# Mutating a minibinder against the RhaS helix-turn-helix domain

The target is the HTH araC/xylS-type domain of the transcriptional activator RhaS from Yersinia pestis bv. Antiqua.

Target sequence: YQLLDWLQNNYSEAVEWPELADRFALPLRTLHRQLKNKTGMTPQRYLTRLHLLQARHQLCYSDNSVTDIAYLCGFGDSNHFSTLFKREFSQSPRDLRSQ

Starting binder sequence: SEEEKEEADELAEEILYFVSKVQKIISKYKPKDFPEYKKQIEIFKEMVKKAKGMSKEDKEMLEENLEELEENLEDFEKNQ

All structures and binding effects here are computed estimates, still to be confirmed by experiment.

## Round 1: D9Y+D75L

Binder Asp9, in helix 1, forms a salt bridge with target Arg29. Binder Asp75, in helix 3, pairs with target Arg87 and touches Thr83. Compared with the starting design, the mutations are predicted to enhance affinity, and this variant becomes the running best.

Tyr9 lies against target Arg29, and Leu75 against target His80 and Thr83. Covering surface may be worth more here than exposed salt bridges, which compete with water, but neither mutation is tested alone.

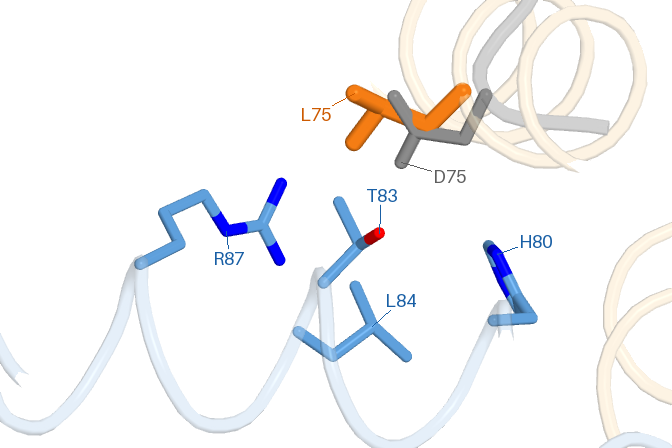
D75L beside target His80, Thr83, Leu84 and Arg87, with the old side chain in gray, the new one in orange and target residues in blue. Dashes in these pictures mark polar contacts in a single prediction; the text goes by what most predictions agree on, which may be fewer bonds.

## Round 2: Q23S+K30S+F76N

Binder Gln23, in helix 1, touches target Gln44, while loop residue Lys30 grazes target Gly76 and Asp77. Binder Phe76, in helix 3, rests on target Asp77 and His80. The computed effect on binding is detrimental, so the running best stays.

Ser23 keeps its contact and Ser30 hydrogen-bonds to target Asp77, but Asn76 retains only His80. Losing the aromatic ring may cost more than the new hydrogen bonds return.

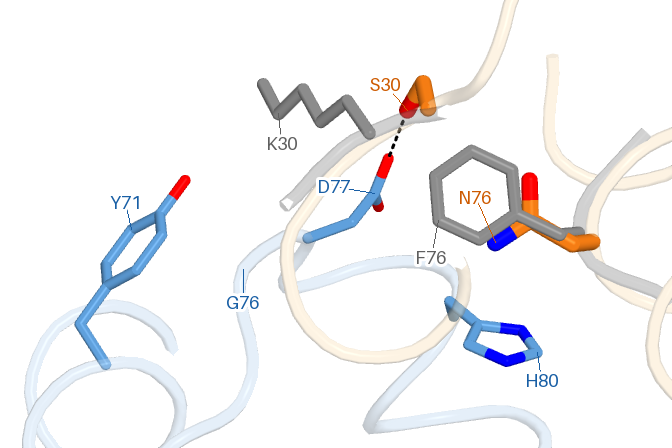
F76N and K30S with target Tyr71, Gly76, Asp77 and His80.

## Round 3: Y9E+E13V+N72S

Binder Tyr9 touches target Arg29. Binder Glu13, a helical turn away, forms a salt bridge with that arginine and hydrogen-bonds to the backbone of target Leu28 and Arg29. Binder Asn72 only brushes target His80, Leu84 and Arg87. These mutations seem to leave predicted affinity far lower, and they are dropped.

Val13 and Ser72 make no lasting target contact, and Glu9 scarcely reaches Arg29. The likeliest cause is the loss of Glu13, since a valine side chain can neither accept hydrogen bonds nor pair with a charge.

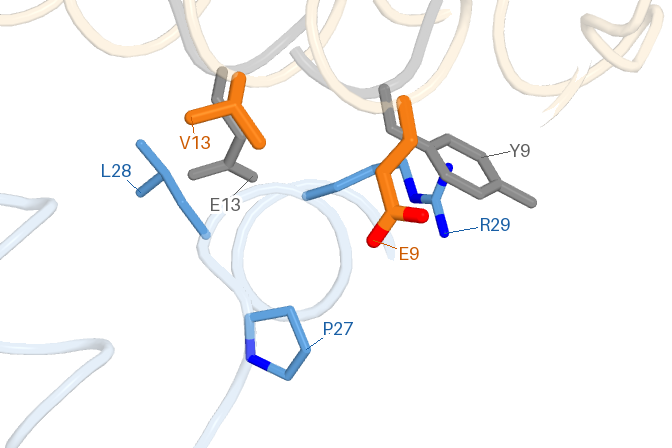
E13V and Y9E with target Pro27, Leu28 and Arg29.

## Round 4: K24S+D58Y+F76R

Binder Lys24, in helix 1, and Asp58, in helix 3, form salt bridges with target Glu16 and Arg33, respectively. Binder Phe76 covers target Asp77 and His80. Modeling suggests that the binder retains about the same affinity, and the running best is unchanged.

Ser24 hydrogen-bonds to target Glu16, Tyr58 meets target Arg29, and Arg76 pairs with target Asp77 while still touching His80. Each position finds a substitute interaction, so gains and losses may cancel.

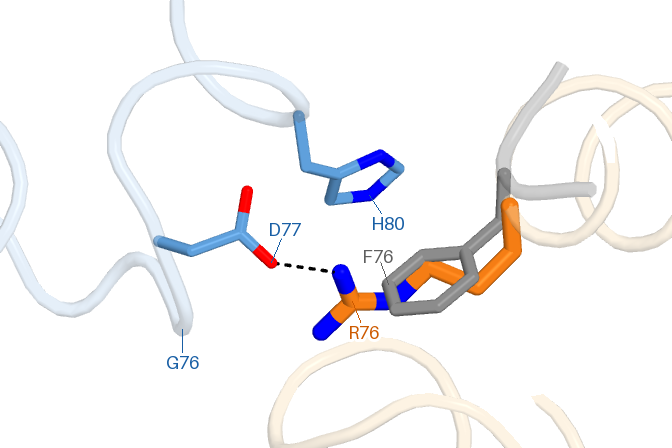
F76R with target Gly76, Asp77 and His80.

## Round 5: L16Y+Y29T

Binder Leu16, in helix 1, nestles against target Leu28, Arg29 and His32. Binder Tyr29, in a loop, has no stable target contact. Compared with the running best, this pair is predicted to reduce affinity and is not kept.

Tyr16 has the same partners as leucine, and Thr29 skims target Gly76, but binder Tyr9 and Met61 lose contact with target Arg29. The larger ring at 16 may crowd this patch.

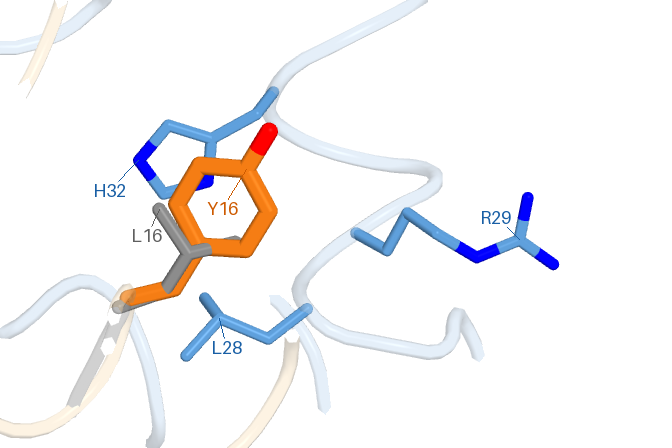
L16Y with target Leu28, Arg29 and His32.

## Round 6: Q23D+D58Q+F76Y

Binder Gln23 touches target Gln44, Asp58 pairs with target Arg33, and Phe76 lies on target Asp77 and His80. The modeled effect on binding is strongly detrimental, and the running best stands.

Asp23 and Tyr76 keep the old partners, whereas Gln58 loses the salt bridge and only grazes target Arg29. That bridge also disappears in round 4 without a net penalty, so the contacts do not explain so large a drop.

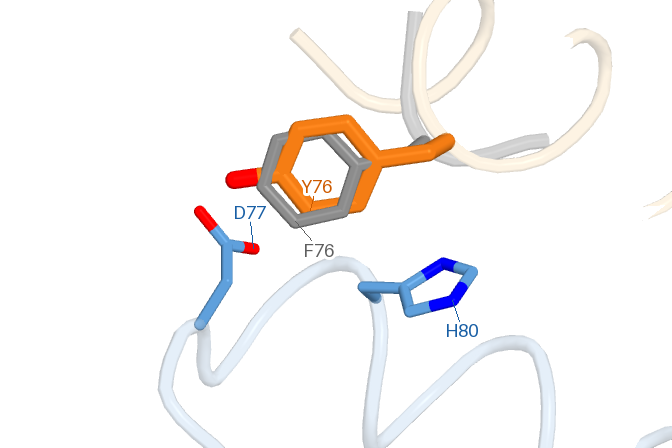
F76Y with target Asp77 and His80.

## Round 7: Y17R+L75D

Binder Tyr17, in helix 1, rests on target Pro18, and binder Leu75 on target His80 and Thr83. It would seem that the mutations leave predicted affinity lower, so neither is carried forward.

Arg17 still touches Pro18, and Asp75 recovers its salt bridge with target Arg87. However, binder Glu13 loses its hydrogen bonds to the target backbone. Both this disturbance and the removal of leucine may contribute.

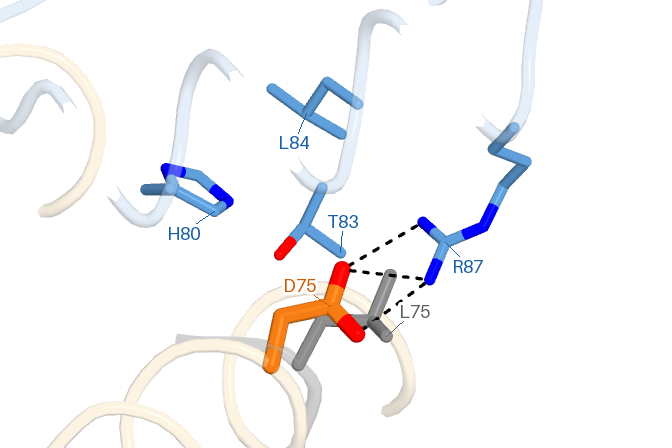
L75D with target His80, Thr83, Leu84 and Arg87.

## Round 8: E13I+Y17S+F76T

Binder Glu13 grips target Leu28 and Arg29, Tyr17 covers target Pro18, and Phe76 meets target Asp77 and His80. Modeling suggests that the binder loses a great deal of affinity, and the variant is set aside.

The binder cannot be placed reliably on the target, so its new contacts are unknown. Removing a polar anchor together with both aromatic rings plausibly leaves too little to fix its position.

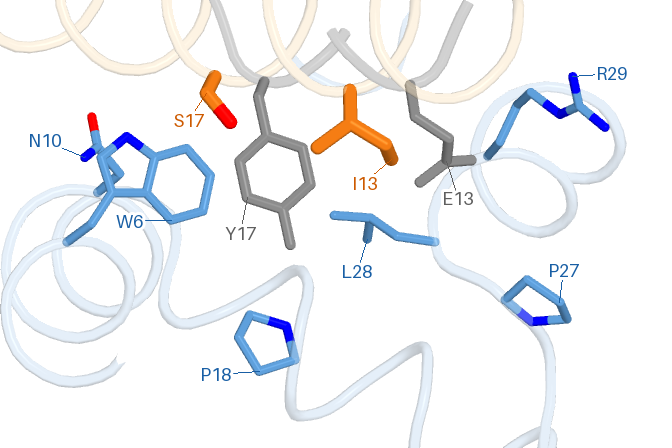
E13I and Y17S with target residues including Pro18, Pro27, Leu28 and Arg29.

## Round 9: Y9D+E71M+L75D

Binder Tyr9 contacts target Arg29, and Leu75 contacts target His80 and Thr83. Binder Glu71, in helix 3, has no persistent partner in the running best. The combination is predicted to reduce affinity and is discarded.

The aspartates restore their original salt bridges, Met71 leans on target Arg87, and binder Asn79 loses its hydrogen bond to target Thr83. This reverses round 1, and methionine apparently cannot compensate.

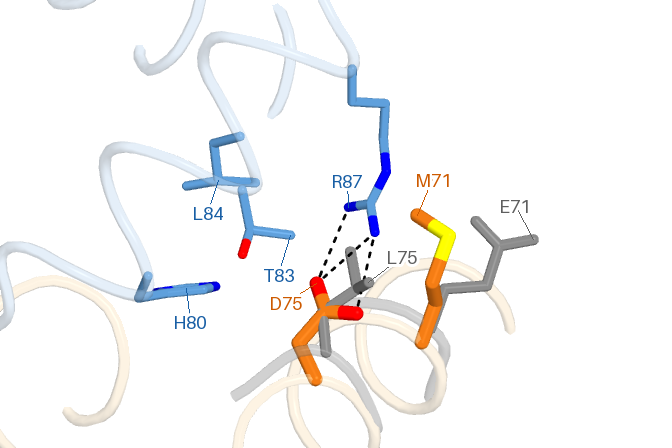
L75D and E71M with target His80, Thr83, Leu84 and Arg87.

## Round 10: Y29G+V48A

Neither binder Tyr29, in the loop after helix 1, nor binder Val48, in helix 2, holds a steady contact with the target. The computed effect on binding is slightly favorable, and both mutations join the running best.

Gly29 just brushes target Gly76 and Asp77, while Ala48 stays out of the interface. Glycine may let the loop settle more easily, though the contacts offer no clear reason for the small gain.

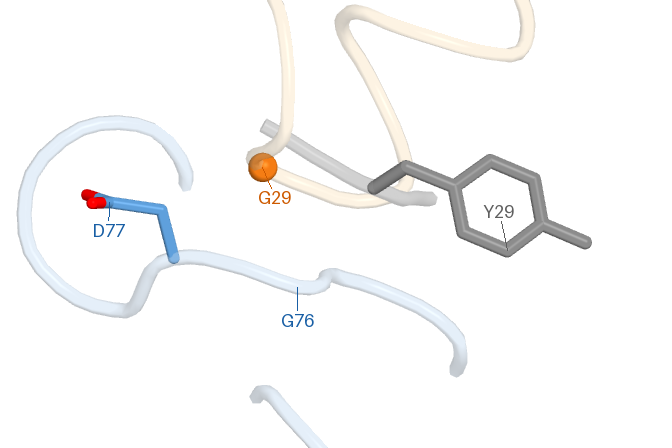
Y29G with target Gly76 and Asp77.

## Round 11: Y9E+L16T+Q23V

Along binder helix 1, Tyr9 touches target Arg29, Leu16 sits against target Leu28, Arg29 and His32, and Gln23 meets target Gln44. These mutations appear to leave computed affinity much lower, and the running best holds.

Glu9 pairs with Arg29 and Val23 keeps Gln44, but Thr16 exchanges target Arg29 for Trp17. Binder Glu13 again loses its hydrogen bonds to the target backbone. The β-branched threonine and valine, both less suited to helices, may change how helix 1 sits.

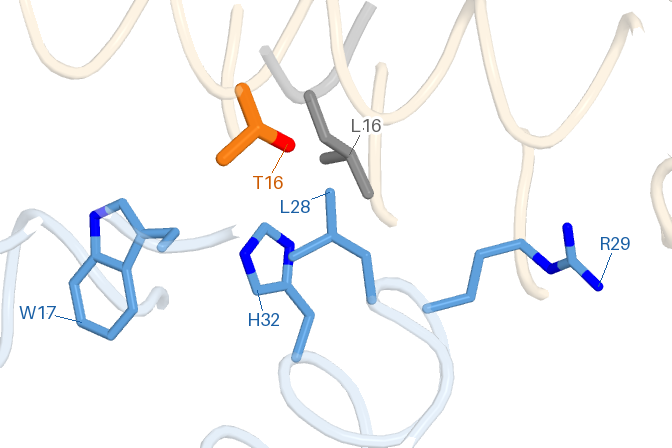
L16T with target Trp17, Leu28, Arg29 and His32.

## Round 12: K56E+L75D

Binder Lys56, in helix 3, has no regular target partner. In the current running best, Leu75 only lightly contacts target His80, Thr83, Leu84 and Arg87. Modeling suggests that the binder loses a little affinity, so the pair is not adopted.

Glu56 remains uninvolved, and Asp75 pairs with target Arg87. This is the nearest thing to a lone test of position 75, and it hints that the salt bridge does not quite repay the cost of stripping water from aspartate.

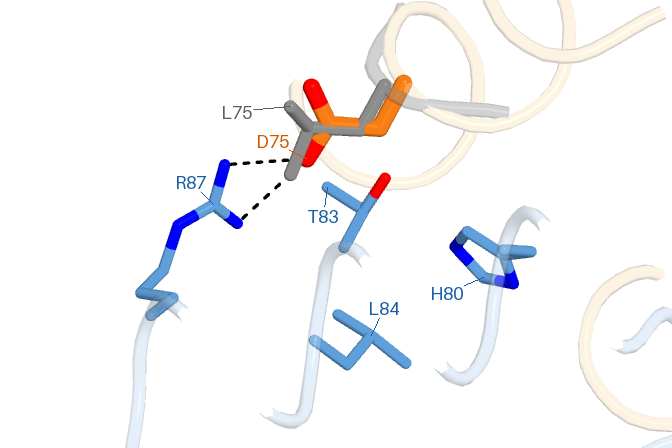
L75D alongside target His80, Thr83, Leu84 and Arg87.

## Round 13: Y9D+Q23N

Binder Tyr9 lies against target Arg29, and binder Gln23 against target Gln44. The mutations are predicted to roughly preserve affinity, and the running best stays as it is.

Asp9 touches Arg29 and forms a salt bridge with it, while the shorter Asn23 still reaches Gln44. Unless the changes offset each other, tyrosine matters little at 9, which would point to Leu75 as the larger contributor in round 1.

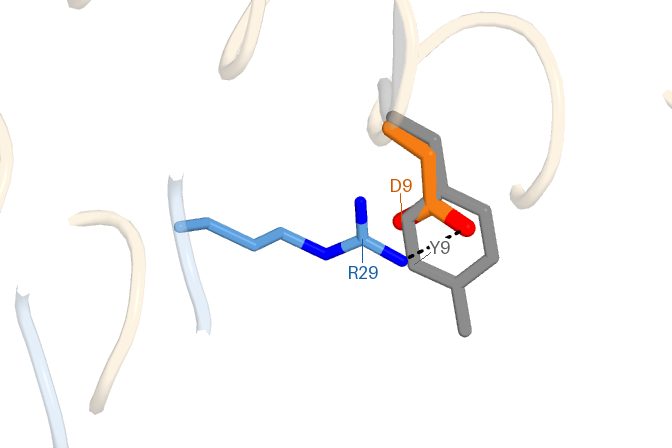
Y9D with target Arg29.

## Round 14: Q23N+K28E+N79S

Binder Gln23 contacts target Gln44, and Lys28, at the end of helix 1, skims target Gly76. Binder Asn79, in helix 3, touches the target's Asn79 and His80 and hydrogen-bonds to its Thr83. The predicted effect on binding is favorable, making this the new running best.

Asn23 and Glu28 keep the old contacts. Ser79 gives up the hydrogen bond but keeps the other partners, and binder Leu75 now rests on target Arg87. A smaller residue at 79 might help helix 3 settle, but no single mutation can be credited.

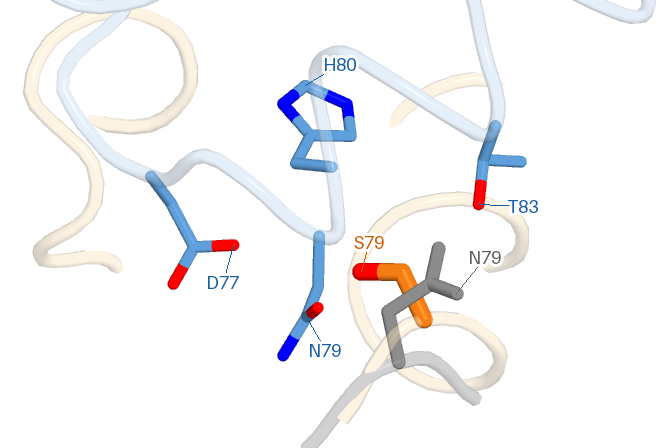
N79S with target Asp77, Asn79, His80 and Thr83.

## Round 15: Y9D+F76N

Binder Tyr9 meets target Arg29, and binder Phe76 covers target Asp77 and His80. It would seem that the pair leaves modeled affinity lower, and it is dropped.

Asp9 gains a salt bridge and a backbone hydrogen bond with Arg29, while Asn76 loses Asp77, as in round 2. Since Y9D is tolerated in round 13, the missing phenyl ring is the likelier cause.

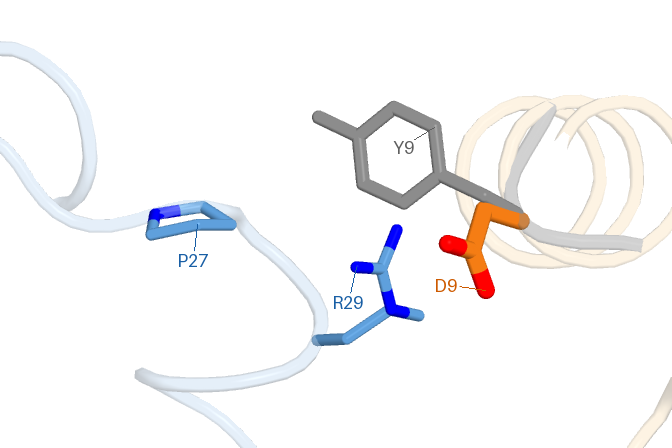
Y9D with target Pro27 and Arg29.

## Round 16: E28K+E71Q+N72R

Binder Glu28 grazes target Gly76, Glu71 now forms a salt bridge with target Arg87, and Asn72 brushes target His80 and Arg87. Modeling suggests that the binder loses affinity, so the running best is retained.

Lys28 remains marginal, Gln71 lets go of the target, and Arg72 reaches target Gln44. Every mutation makes the binder more positive, which probably suits this arginine-rich surface poorly.

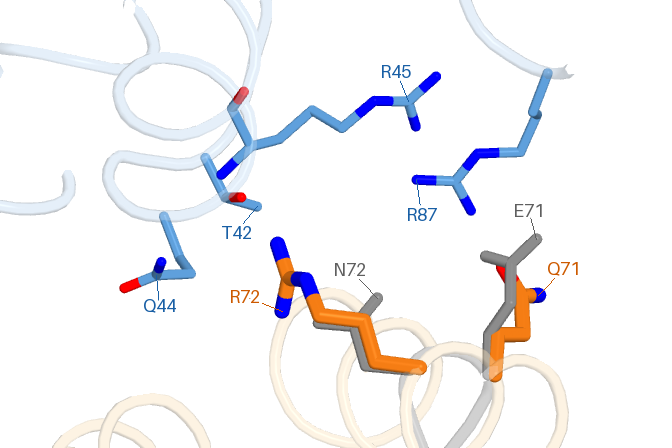
N72R and E71Q with target Thr42, Gln44, Arg45 and Arg87.

## Round 17: N23Q+N72D

Binder Asn23 touches target Gln44, while Asn72 sits at the fringe of target His80 and Arg87. The mutations are predicted to keep affinity about level and are not carried forward.

Gln23 keeps its partner, and Asp72 forms salt bridges with target Arg45 and Arg87. Binder Glu71 loses its own bridge to Arg87, so the neighboring acids may simply compete.

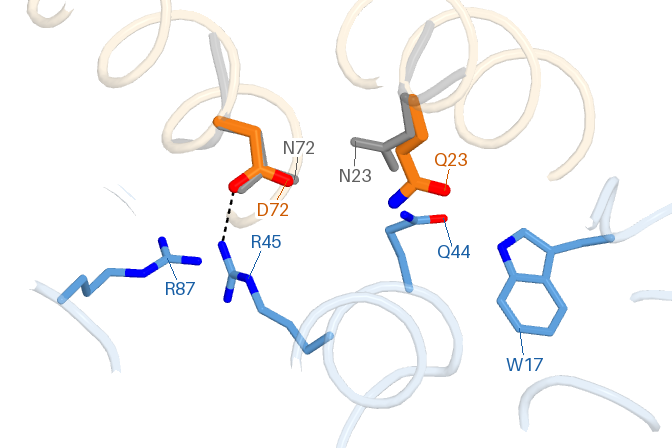
N72D and N23Q with target Trp17, Gln44, Arg45 and Arg87.

## Round 18: L75D+S79N

Binder Leu75 rests on target Thr83 and Arg87, and binder Ser79 on target Asn79 and His80. The computed effect on binding is detrimental, and the running best remains.

Asp75 pairs with target Arg87, and binder Asn79 regains its hydrogen bond to target Thr83. Again, added polar interactions seem not to make up for the leucine, although either mutation could contribute.

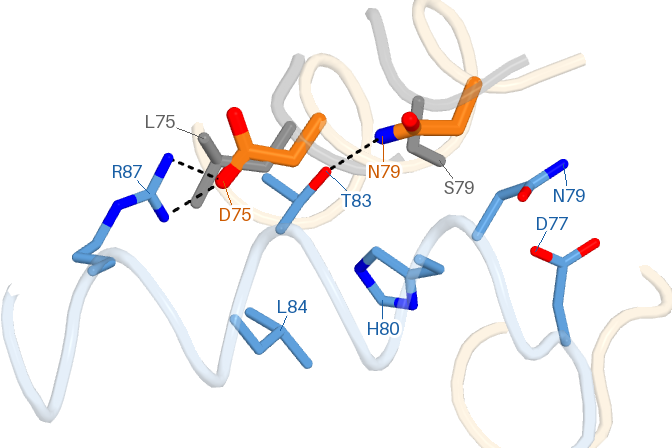
S79N and L75D with target Asp77, Asn79, His80, Thr83, Leu84 and Arg87.

## The final design and what the target wants

The overall best comes from round 14 and carries D9Y+Q23N+K28E+Y29G+V48A+D75L+N79S. It is predicted to bind far better than the starting design, with a confidently modeled interface.

Final sequence: SEEEKEEAYELAEEILYFVSKVNKIISEGKPKDFPEYKKQIEIFKEMAKKAKGMSKEDKEMLEENLEELEENLELFEKSQ

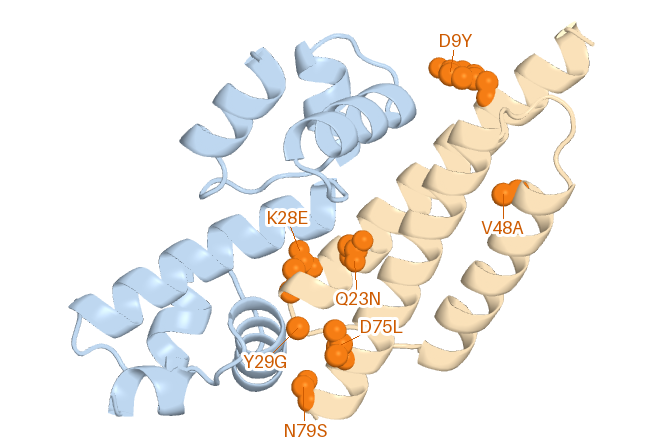
The final complex, with the target in pale blue, the binder in pale orange and side chains that differ from the start as orange spheres.

On binder helix 1, the predictions favor glutamate at 13, to engage the backbone of target Leu28 and Arg29, and leucine at 16. They also support keeping Tyr17 against target Pro18 and an amide at 23 against target Gln44. Position 9 appears to accept tyrosine or aspartate.

On helix 3, they favor leucine over aspartate at 75, and phenylalanine at 76 against target Asp77 and His80, although arginine at 76 is tolerated in one combination. Binder Asp58, Glu64 and Glu71 complement the target's basic side chains. Binder Glu28, Gly29 and Ser79 are favored only as parts of combinations.

The predictions argue against valine or isoleucine at 13, tyrosine or threonine at 16, asparagine at 76, and added positive charge near 71 and 72, all inferred from mutations made in groups. They also caution against trading a nonpolar contact for a salt bridge on the assumption that the charge pair must be worth more.